# Substitutions in a nanobody modelled against a Pseudomonas monooxygenase family protein

The target is an antibiotic biosynthesis monooxygenase family protein from Pseudomonas.

Target sequence: MHINAINTLEVRFAEEPDDSFEQRLAVYRERFEAEQGCVGFSVSRSQLEPHLWLLTGHWANAAQMTEHFHTEGMTELVRELVEYQASVNFASFSKVITED

Starting nanobody, numbered sequentially along the chain: QVQLVESGGGSVQAGGSLRLSCAASGYTLSRLSFGWFRQAPGKEREGVAALYTSSGSTYYADSVKGRFTVSLDNAKNTVYLQMNSLKPEDTALYYCAAILNSPGFPGPFGIILYWGQGTQVTVSA

Backbone model:
Amino acid sequence: MHINAINTLEVRFAEEPDDSFEQRLAVYRERFEAEQGCVGFSVSRSQLEPHLWLLTGHWANAAQMTEHFHTEGMTELVRELVEYQASVNFASFSKVITED
Amino acid sequence: QVQLVESGGGSVQAGGSLRLSCAASGYTLSRLSFGWFRQAPGKEREGVAALYTSSGSTYYADSVKGRFTVSLDNAKNTVYLQMNSLKPEDTALYYCAAILNSPGFPGPFGIILYWGQGTQVTVSA
């Protein structure tokens, strides 16, 4: 599948998350990657700011990405982040440059 | 975890006013916004108003625009819904919700994280 849409969650933790929370993030990653149109989902840490993390979803199209926003999995993830005292900023992007 | 407690519901004649309150407590480090929703008997819950705390911006459904006003008292951590010129069709169970919304999310209410228990508003003809 080609990637035509991307969503990001910019997450700033008050304290660096522990291993058990990282394991729960891996479970969310697997759930999201099983969703229709998901090409990949990654969890990344800023190289300069260790409390700043970026969760990125890559989608075949914007409609499937938008459907993902309304899933129980997304709500559960965001609620866990808020309860872990993280600040969360959400963004979405469409592909601009095509190779035709 | 965030807890939301609504109050201020009651019965009023058409044309009257009520002010609903939603006291928020719990985690305060995250930037959460707030929404008001309502559910009339036999109908689906619908969004009525939102207040985006970072910008101070507001949203209103067309059915209540000009009659309802949402506001925030930061010192009390309390969101208000002032309802004027009430109509019988405004009769519903009203809910406060804590939401996370940002420019990349479609729609006025974002992701709804927490619900209050609701307060009844009844408007008689």

All structures and effects on binding are computed, not measured, and reflect how a structure prediction model judged each interface.

## 1. L113E

L113E was predicted to impair binding severely. The binder's Leu113, in CDR3, had packed against the target's helical Val78 and Arg79, with a backbone hydrogen bond to Arg79. With glutamate, the model found no reliable arrangement, perhaps because a charge suits this largely nonpolar contact poorly.

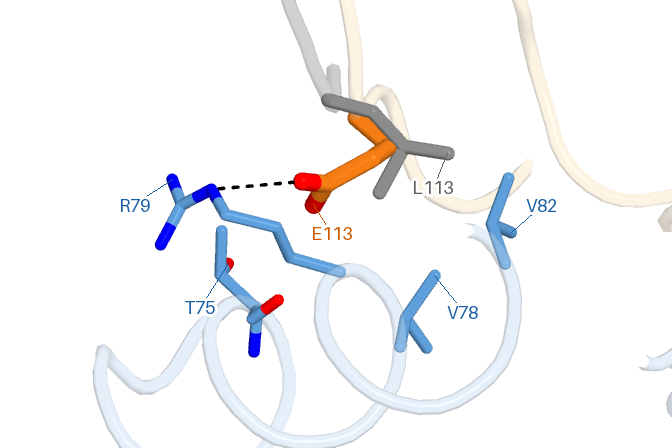
L113E beside target Thr75, Val78, Arg79 and Val82, with the old side chain gray, the new one orange and target residues blue. Here and below, any dashes link polar atoms that lie close in one sampled model; the text goes by what most predictions agree on, which may be fewer bonds.

## 2. T28G/Y114W

T28G/Y114W outperformed the start in silico and became the parent sequence. In CDR3, Tyr114 had rested on the target's Arg79 and hydrogen-bonded to Glu83; tryptophan gave up that bond but covered Val82 as well as Arg79. In CDR1, Thr28 had made no lasting contact, and glycine just grazed Val82. The broader ring may have helped, but neither substitution was tested alone.

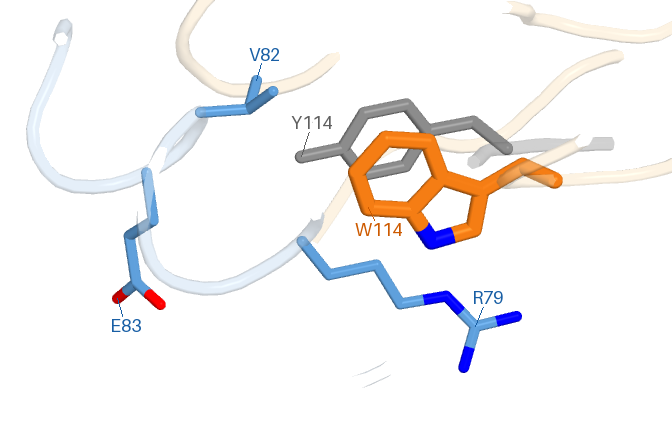
Y114W with target Arg79, Val82 and Glu83.

## 3. F105Y/W114Y

Predicted affinity was lower with F105Y/W114Y. Tyrosine at CDR3 position 105 lay against the target's Phe69 and Phe90, as phenylalanine had. Tyr114 regained its hydrogen bond to the target's Glu83 but left Val82, while the binder's Leu100 and Ile111 also changed contacts. Either the added hydroxyl at 105 or the smaller ring at 114 could have been responsible.

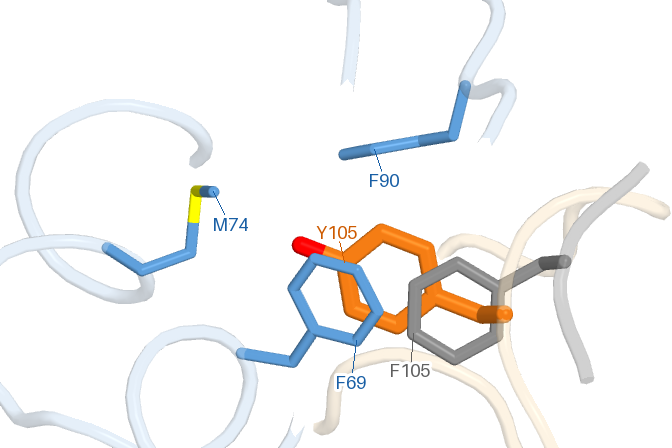
F105Y with target Phe69, Met74 and Phe90.

## 4. G110L/W114Q

G110L/W114Q was a far poorer predicted binder, with no dependable placement on the target. In the parent sequence, Gly110 had brushed the target's His70, and Trp114 had covered Arg79 and Val82. Glutamine removed an aromatic surface and leucine may have strained CDR3, but their effects could not be separated.

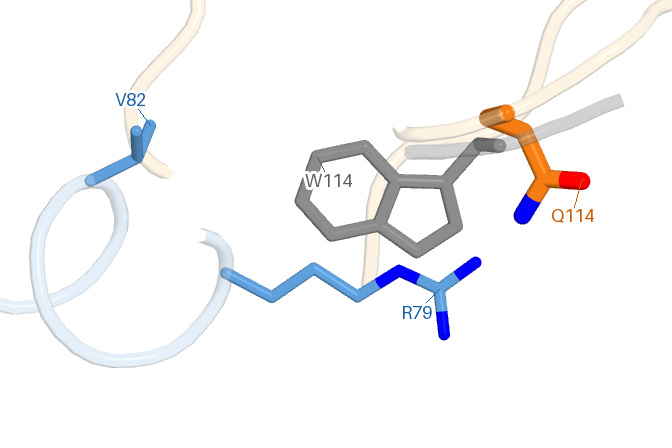
W114Q with target Arg79 and Val82.

## 5. F105V/L113E

By the model, F105V/L113E was much less likely to bind. The binder's Phe105 had contacted target Phe69 and Phe90, and Leu113 had contacted Val78 and Arg79, but this candidate could not be positioned convincingly. L113E alone had already had that effect, so little could be learned about valine.

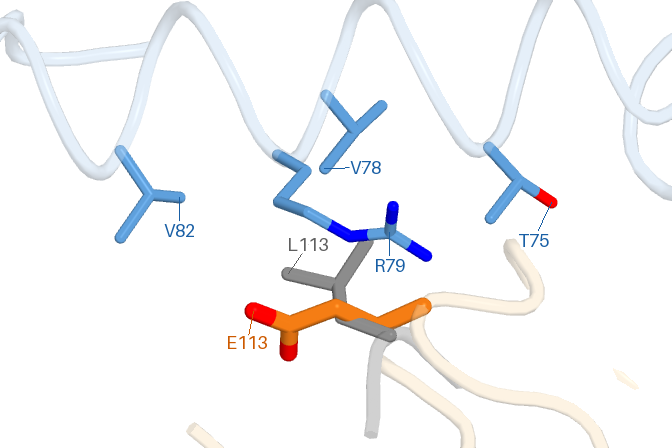
L113E with target Thr75, Val78, Arg79 and Val82.

## 6. P103L/L113Y

P103L/L113Y underperformed badly in silico. In CDR3, Pro103 had skimmed the target's Asn89, whereas leucine packed against Phe90. Tyr113 kept leucine's Val78 contact and backbone bond to Arg79, and reached Thr75 and the backbone of Phe69. However, the binder shifted, pulling its Phe105 off target Phe69 and Phe90 and its Leu32 off Val82. The new contacts apparently did not make up for those displaced.

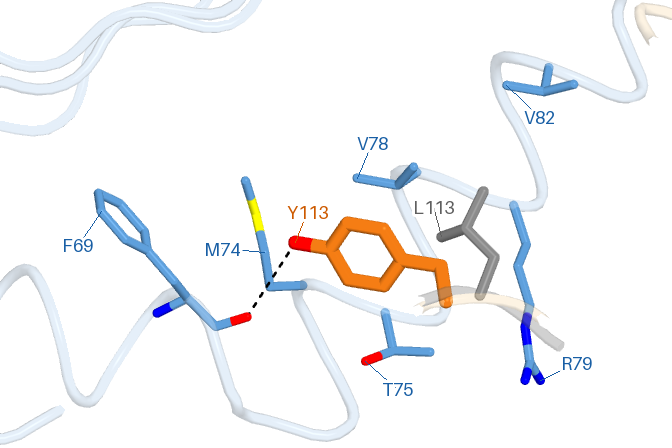
L113Y with target Phe69, Met74, Thr75, Val78, Arg79 and Val82.

## 7. R31W/L113T

R31W/L113T was predicted to impair binding. In CDR1, Arg31 had packed against the target's loop residues Gln85 and Ala86 and hydrogen-bonded to their backbone. Tryptophan lost the bond to Ala86 but extended the packing to Ser87. Thr113 retained leucine's partners, though with less nonpolar surface to offer. The contacts did not single out a cause.

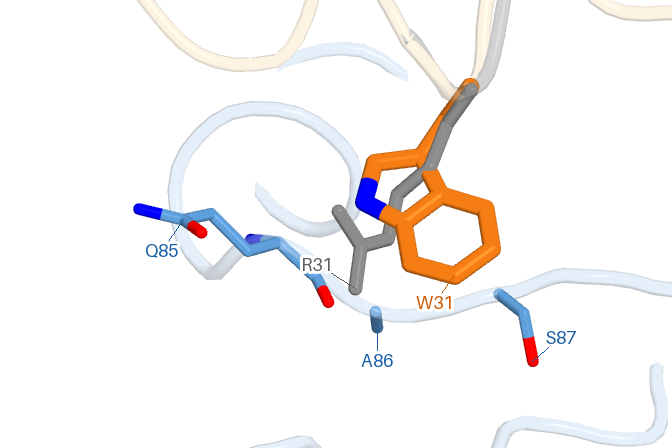
R31W with target Gln85, Ala86 and Ser87.

## 8. S102N

Predicted affinity was essentially unchanged by S102N, and serine was kept. At this CDR3 position, both side chains hydrogen-bonded to the target's Asn89 and the backbone of Phe90, and asparagine added packing on Asn89. Either small polar residue seemed to suit this strand.

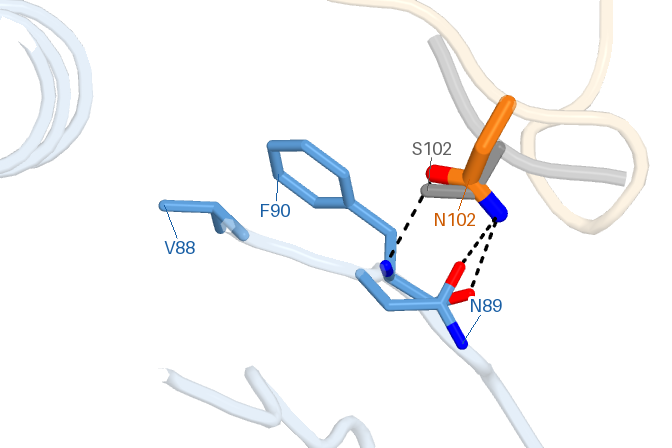
S102N with target Val88, Asn89 and Phe90.

## 9. Y27L

Y27L gave a better predicted binder and joined T28G/Y114W in the parent sequence. In CDR1, Tyr27 had only grazed the target's Val82, and leucine lightly touched Val82 and Glu83. Such faint contacts did not explain the gain, although a smaller side chain may have let the loop settle more comfortably.

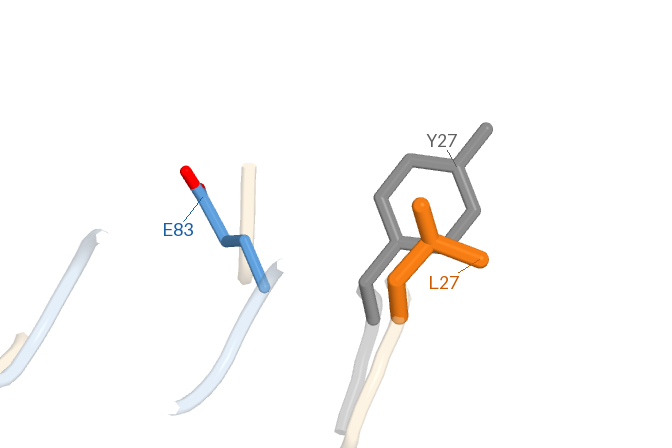
Y27L with target Glu83.

## 10. R31H

R31H performed on a par with the parent sequence in silico and was not adopted here. Histidine lost arginine's hydrogen bonds to the backbone of target Gln85 and Ala86 and packed against Ala86 and Ser87, while the binder's Leu27 picked up Gln85. Those bonds therefore appeared replaceable.

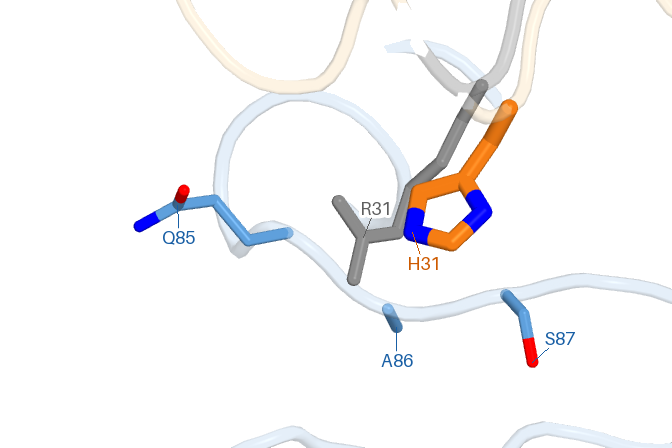
R31H with target Gln85, Ala86 and Ser87.

## 11. G28V/R31Y

With G28V/R31Y, predicted affinity fell. Gly28 had lightly touched the target's Val82 and Gln85, but valine made no persistent contact. Tyr31 traded arginine's hold on target Gln85 and Ala86 for packing on Ser87, and the binder's Leu100 and Ile111 left Phe90. Added bulk in CDR1 may have unsettled the fit, through either substitution or both.

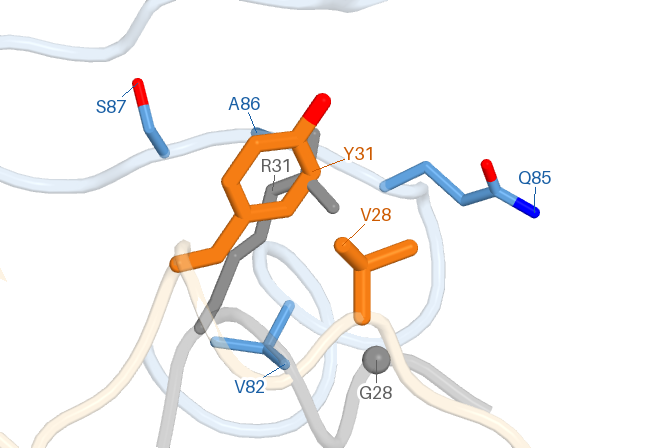
R31Y and G28V with target Val82, Gln85, Ala86 and Ser87.

## 12. G104T/I112F

The model rated G104T/I112F far less likely to bind and produced no trustworthy complex. Both CDR3 residues had been marginal contacts, Gly104 near the target's Phe90 and Ser92, and Ile112 near Thr75. Larger side chains may have crowded the target or distorted the loop.

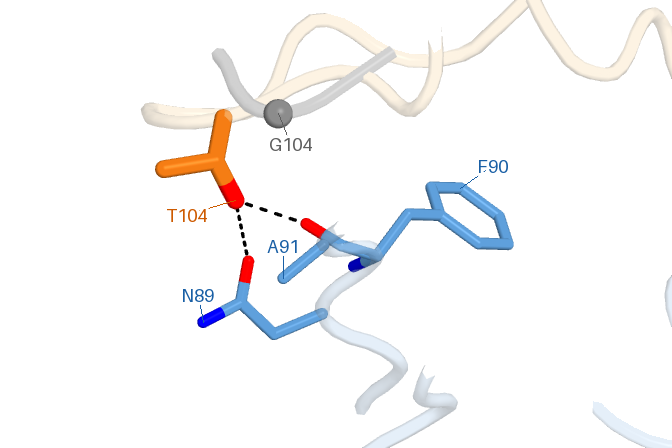
G104T with target Asn89, Phe90 and Ala91.

## 13. L32M

L32M underperformed in silico. Leu32, in CDR1, had packed against the target's Val82, which methionine scarcely reached, and the binder's Gln1 lost its backbone hydrogen bond to Glu83. Branched leucine probably fitted this small hydrophobic spot better than the more flexible methionine.

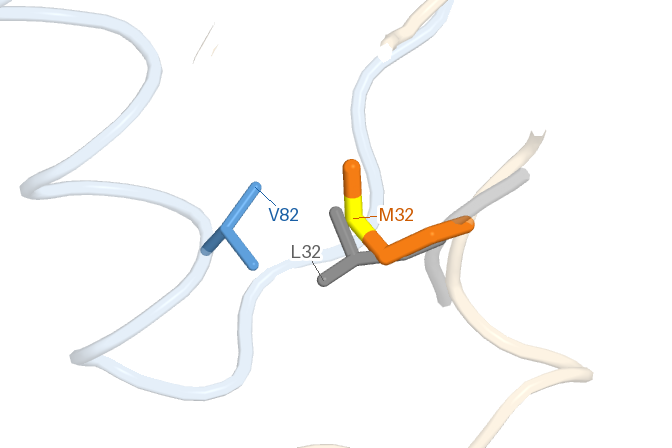
L32M with target Val82.

## 14. R31E/L100Y

R31E/L100Y was predicted to leave binding about the same, so the parent sequence stayed. In CDR3, Tyr100 kept leucine's packing on target Val78, Val88 and Phe90 and added hydrogen bonds to the backbone of Val88 and Phe90. Glu31 lost arginine's bonds and only skimmed the target from Ala86 to Val88. A gain may have cancelled a loss, or both substitutions may have been neutral.

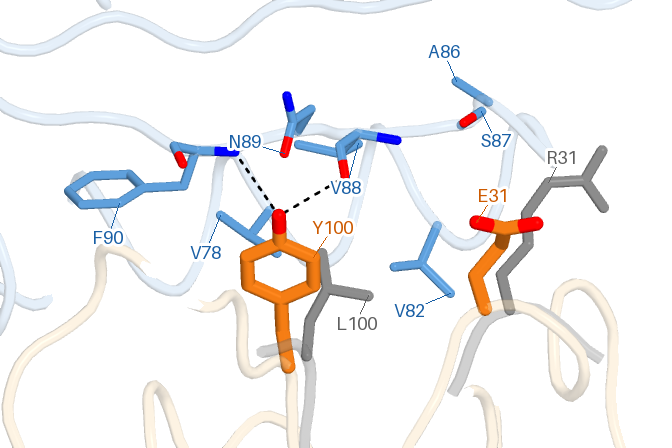
L100Y and R31E with target Val78, Val82, Ala86, Ser87, Val88, Asn89 and Phe90.

## 15. L113R

Predicted affinity dropped sharply with L113R. Leucine's contacts with target Val78 and Arg79 gave way to an uncertain placement of the binder. Since glutamate had done likewise, the site probably needed a compact hydrophobic side chain more than a charge of either sign.

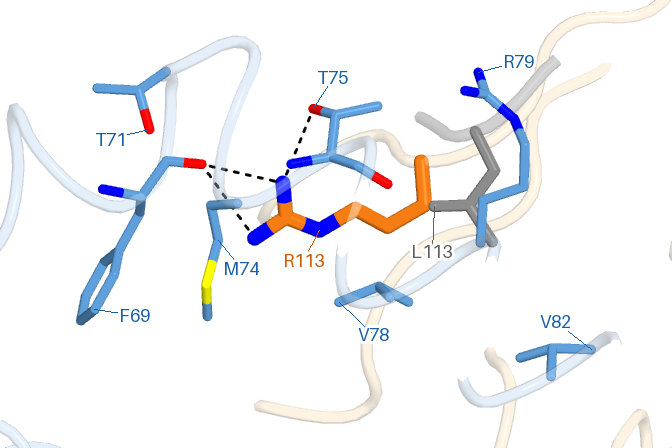
L113R with target Phe69, Thr71, Met74, Thr75, Val78, Arg79 and Val82.

## 16. R31H/I111Y

R31H/I111Y was predicted to improve binding, and both substitutions entered the parent sequence. In CDR3, Ile111 had touched the target's Met74 and Phe90. Tyrosine packed against Phe69, Thr75, Val78 and Phe90, and hydrogen-bonded to Thr75 and to the backbone of Phe69 and Thr75. His31 lay along target Gln85, Ala86 and Ser87, keeping a bond to the Gln85 backbone.

Because R31H alone had been neutral in the same parent, Tyr111 was the likelier source of the gain. Its ring plausibly filled space between helix and strand while its hydroxyl found polar partners.

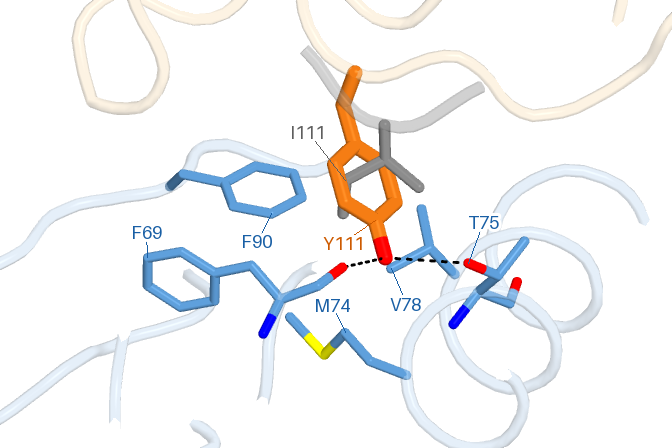
I111Y with target Phe69, Met74, Thr75, Val78 and Phe90.

## 17. F105S/L113K

F105S/L113K made a much poorer predicted binder, with no credible bound arrangement. Serine removed the ring that had met target Phe69 and Phe90, and lysine put a positive charge beside the target's Arg79. The result matched earlier candidates charged at position 113, so the cost of serine remained unknown.

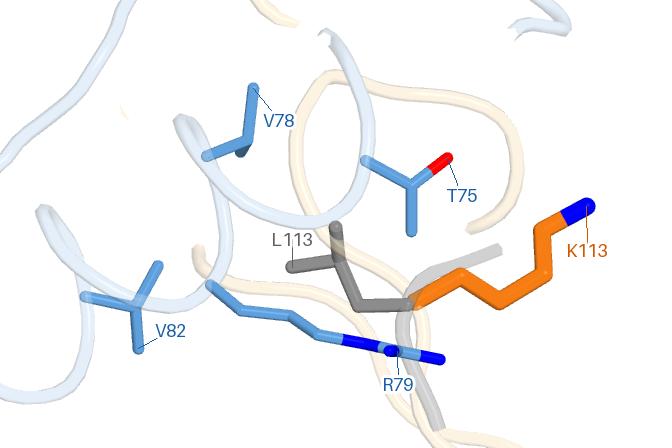
L113K, overlaid on the parent's pose, with target Thr75, Val78, Arg79 and Val82.

## 18. G28S

G28S was less likely to bind, by the model, and glycine was retained. Serine lost glycine's light touch on target Val82 and Gln85. The binder's Val2 and Leu27 also let go of Glu83, and its His31 lost the hydrogen bond to Gln85. Together with the valine candidate, this suggested that CDR1 sat best without a side chain here.

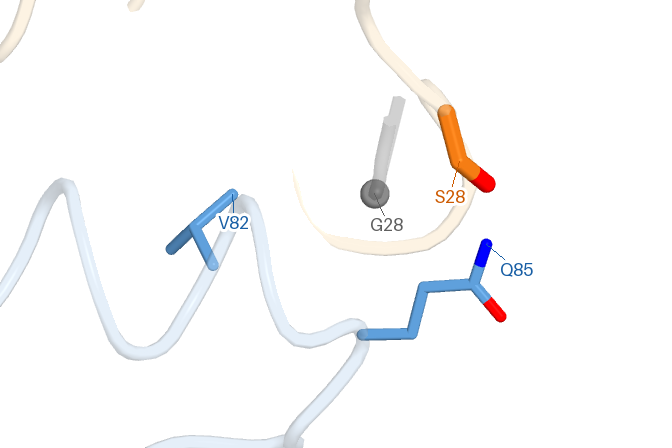
G28S with target Val82 and Gln85.

## What the predictions favor

The best design carried Y27L/T28G/R31H/I111Y/Y114W. It far outperformed the start in silico, and its interface was modelled with confidence.

Final sequence: QVQLVESGGGSVQAGGSLRLSCAASGLGLSHLSFGWFRQAPGKEREGVAALYTSSGSTYYADSVKGRFTVSLDNAKNTVYLQMNSLKPEDTALYYCAAILNSPGFPGPFGYILWWGQGTQVTVSA

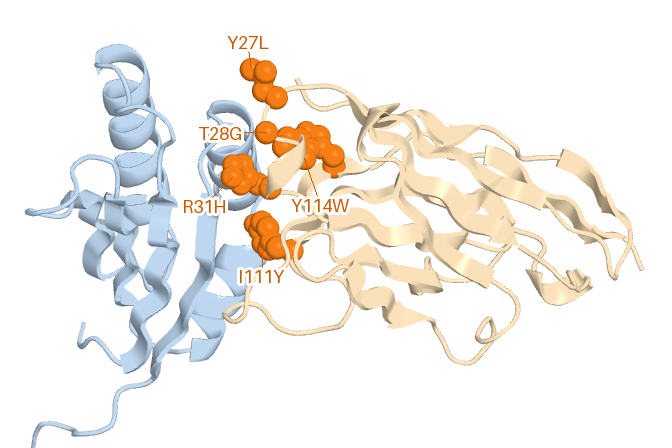
The whole final complex, with the target pale blue, the binder pale orange and side chains that differ from the start as orange spheres.

The predictions favor hydrophobic CDR3 side chains across the target's helices and neighboring strand. Binder Leu113 sat on Val78 and Arg79, and every candidate that replaced it fared worse. Tyr111 combined aromatic packing with hydrogen bonds around target Phe69 and Thr75. Phe105 met target Phe69 and Phe90, and Trp114 covered Arg79, Val82 and Glu83, although neither position was varied alone.

Along the target's strand, the predictions favor leucine or possibly tyrosine at binder position 100, and a small polar residue at 102. In CDR1, they favor Leu27, Gly28 and a leucine at 32 against the target's Val82, with histidine or arginine at 31 facing the Gln85 loop.

The clearest thing to avoid is a charge at binder position 113, followed by a side chain at 28 or methionine at 32. Replacing Pro103, Gly104, Gly110 or Ile112 also looks risky, though the evidence came only from paired substitutions.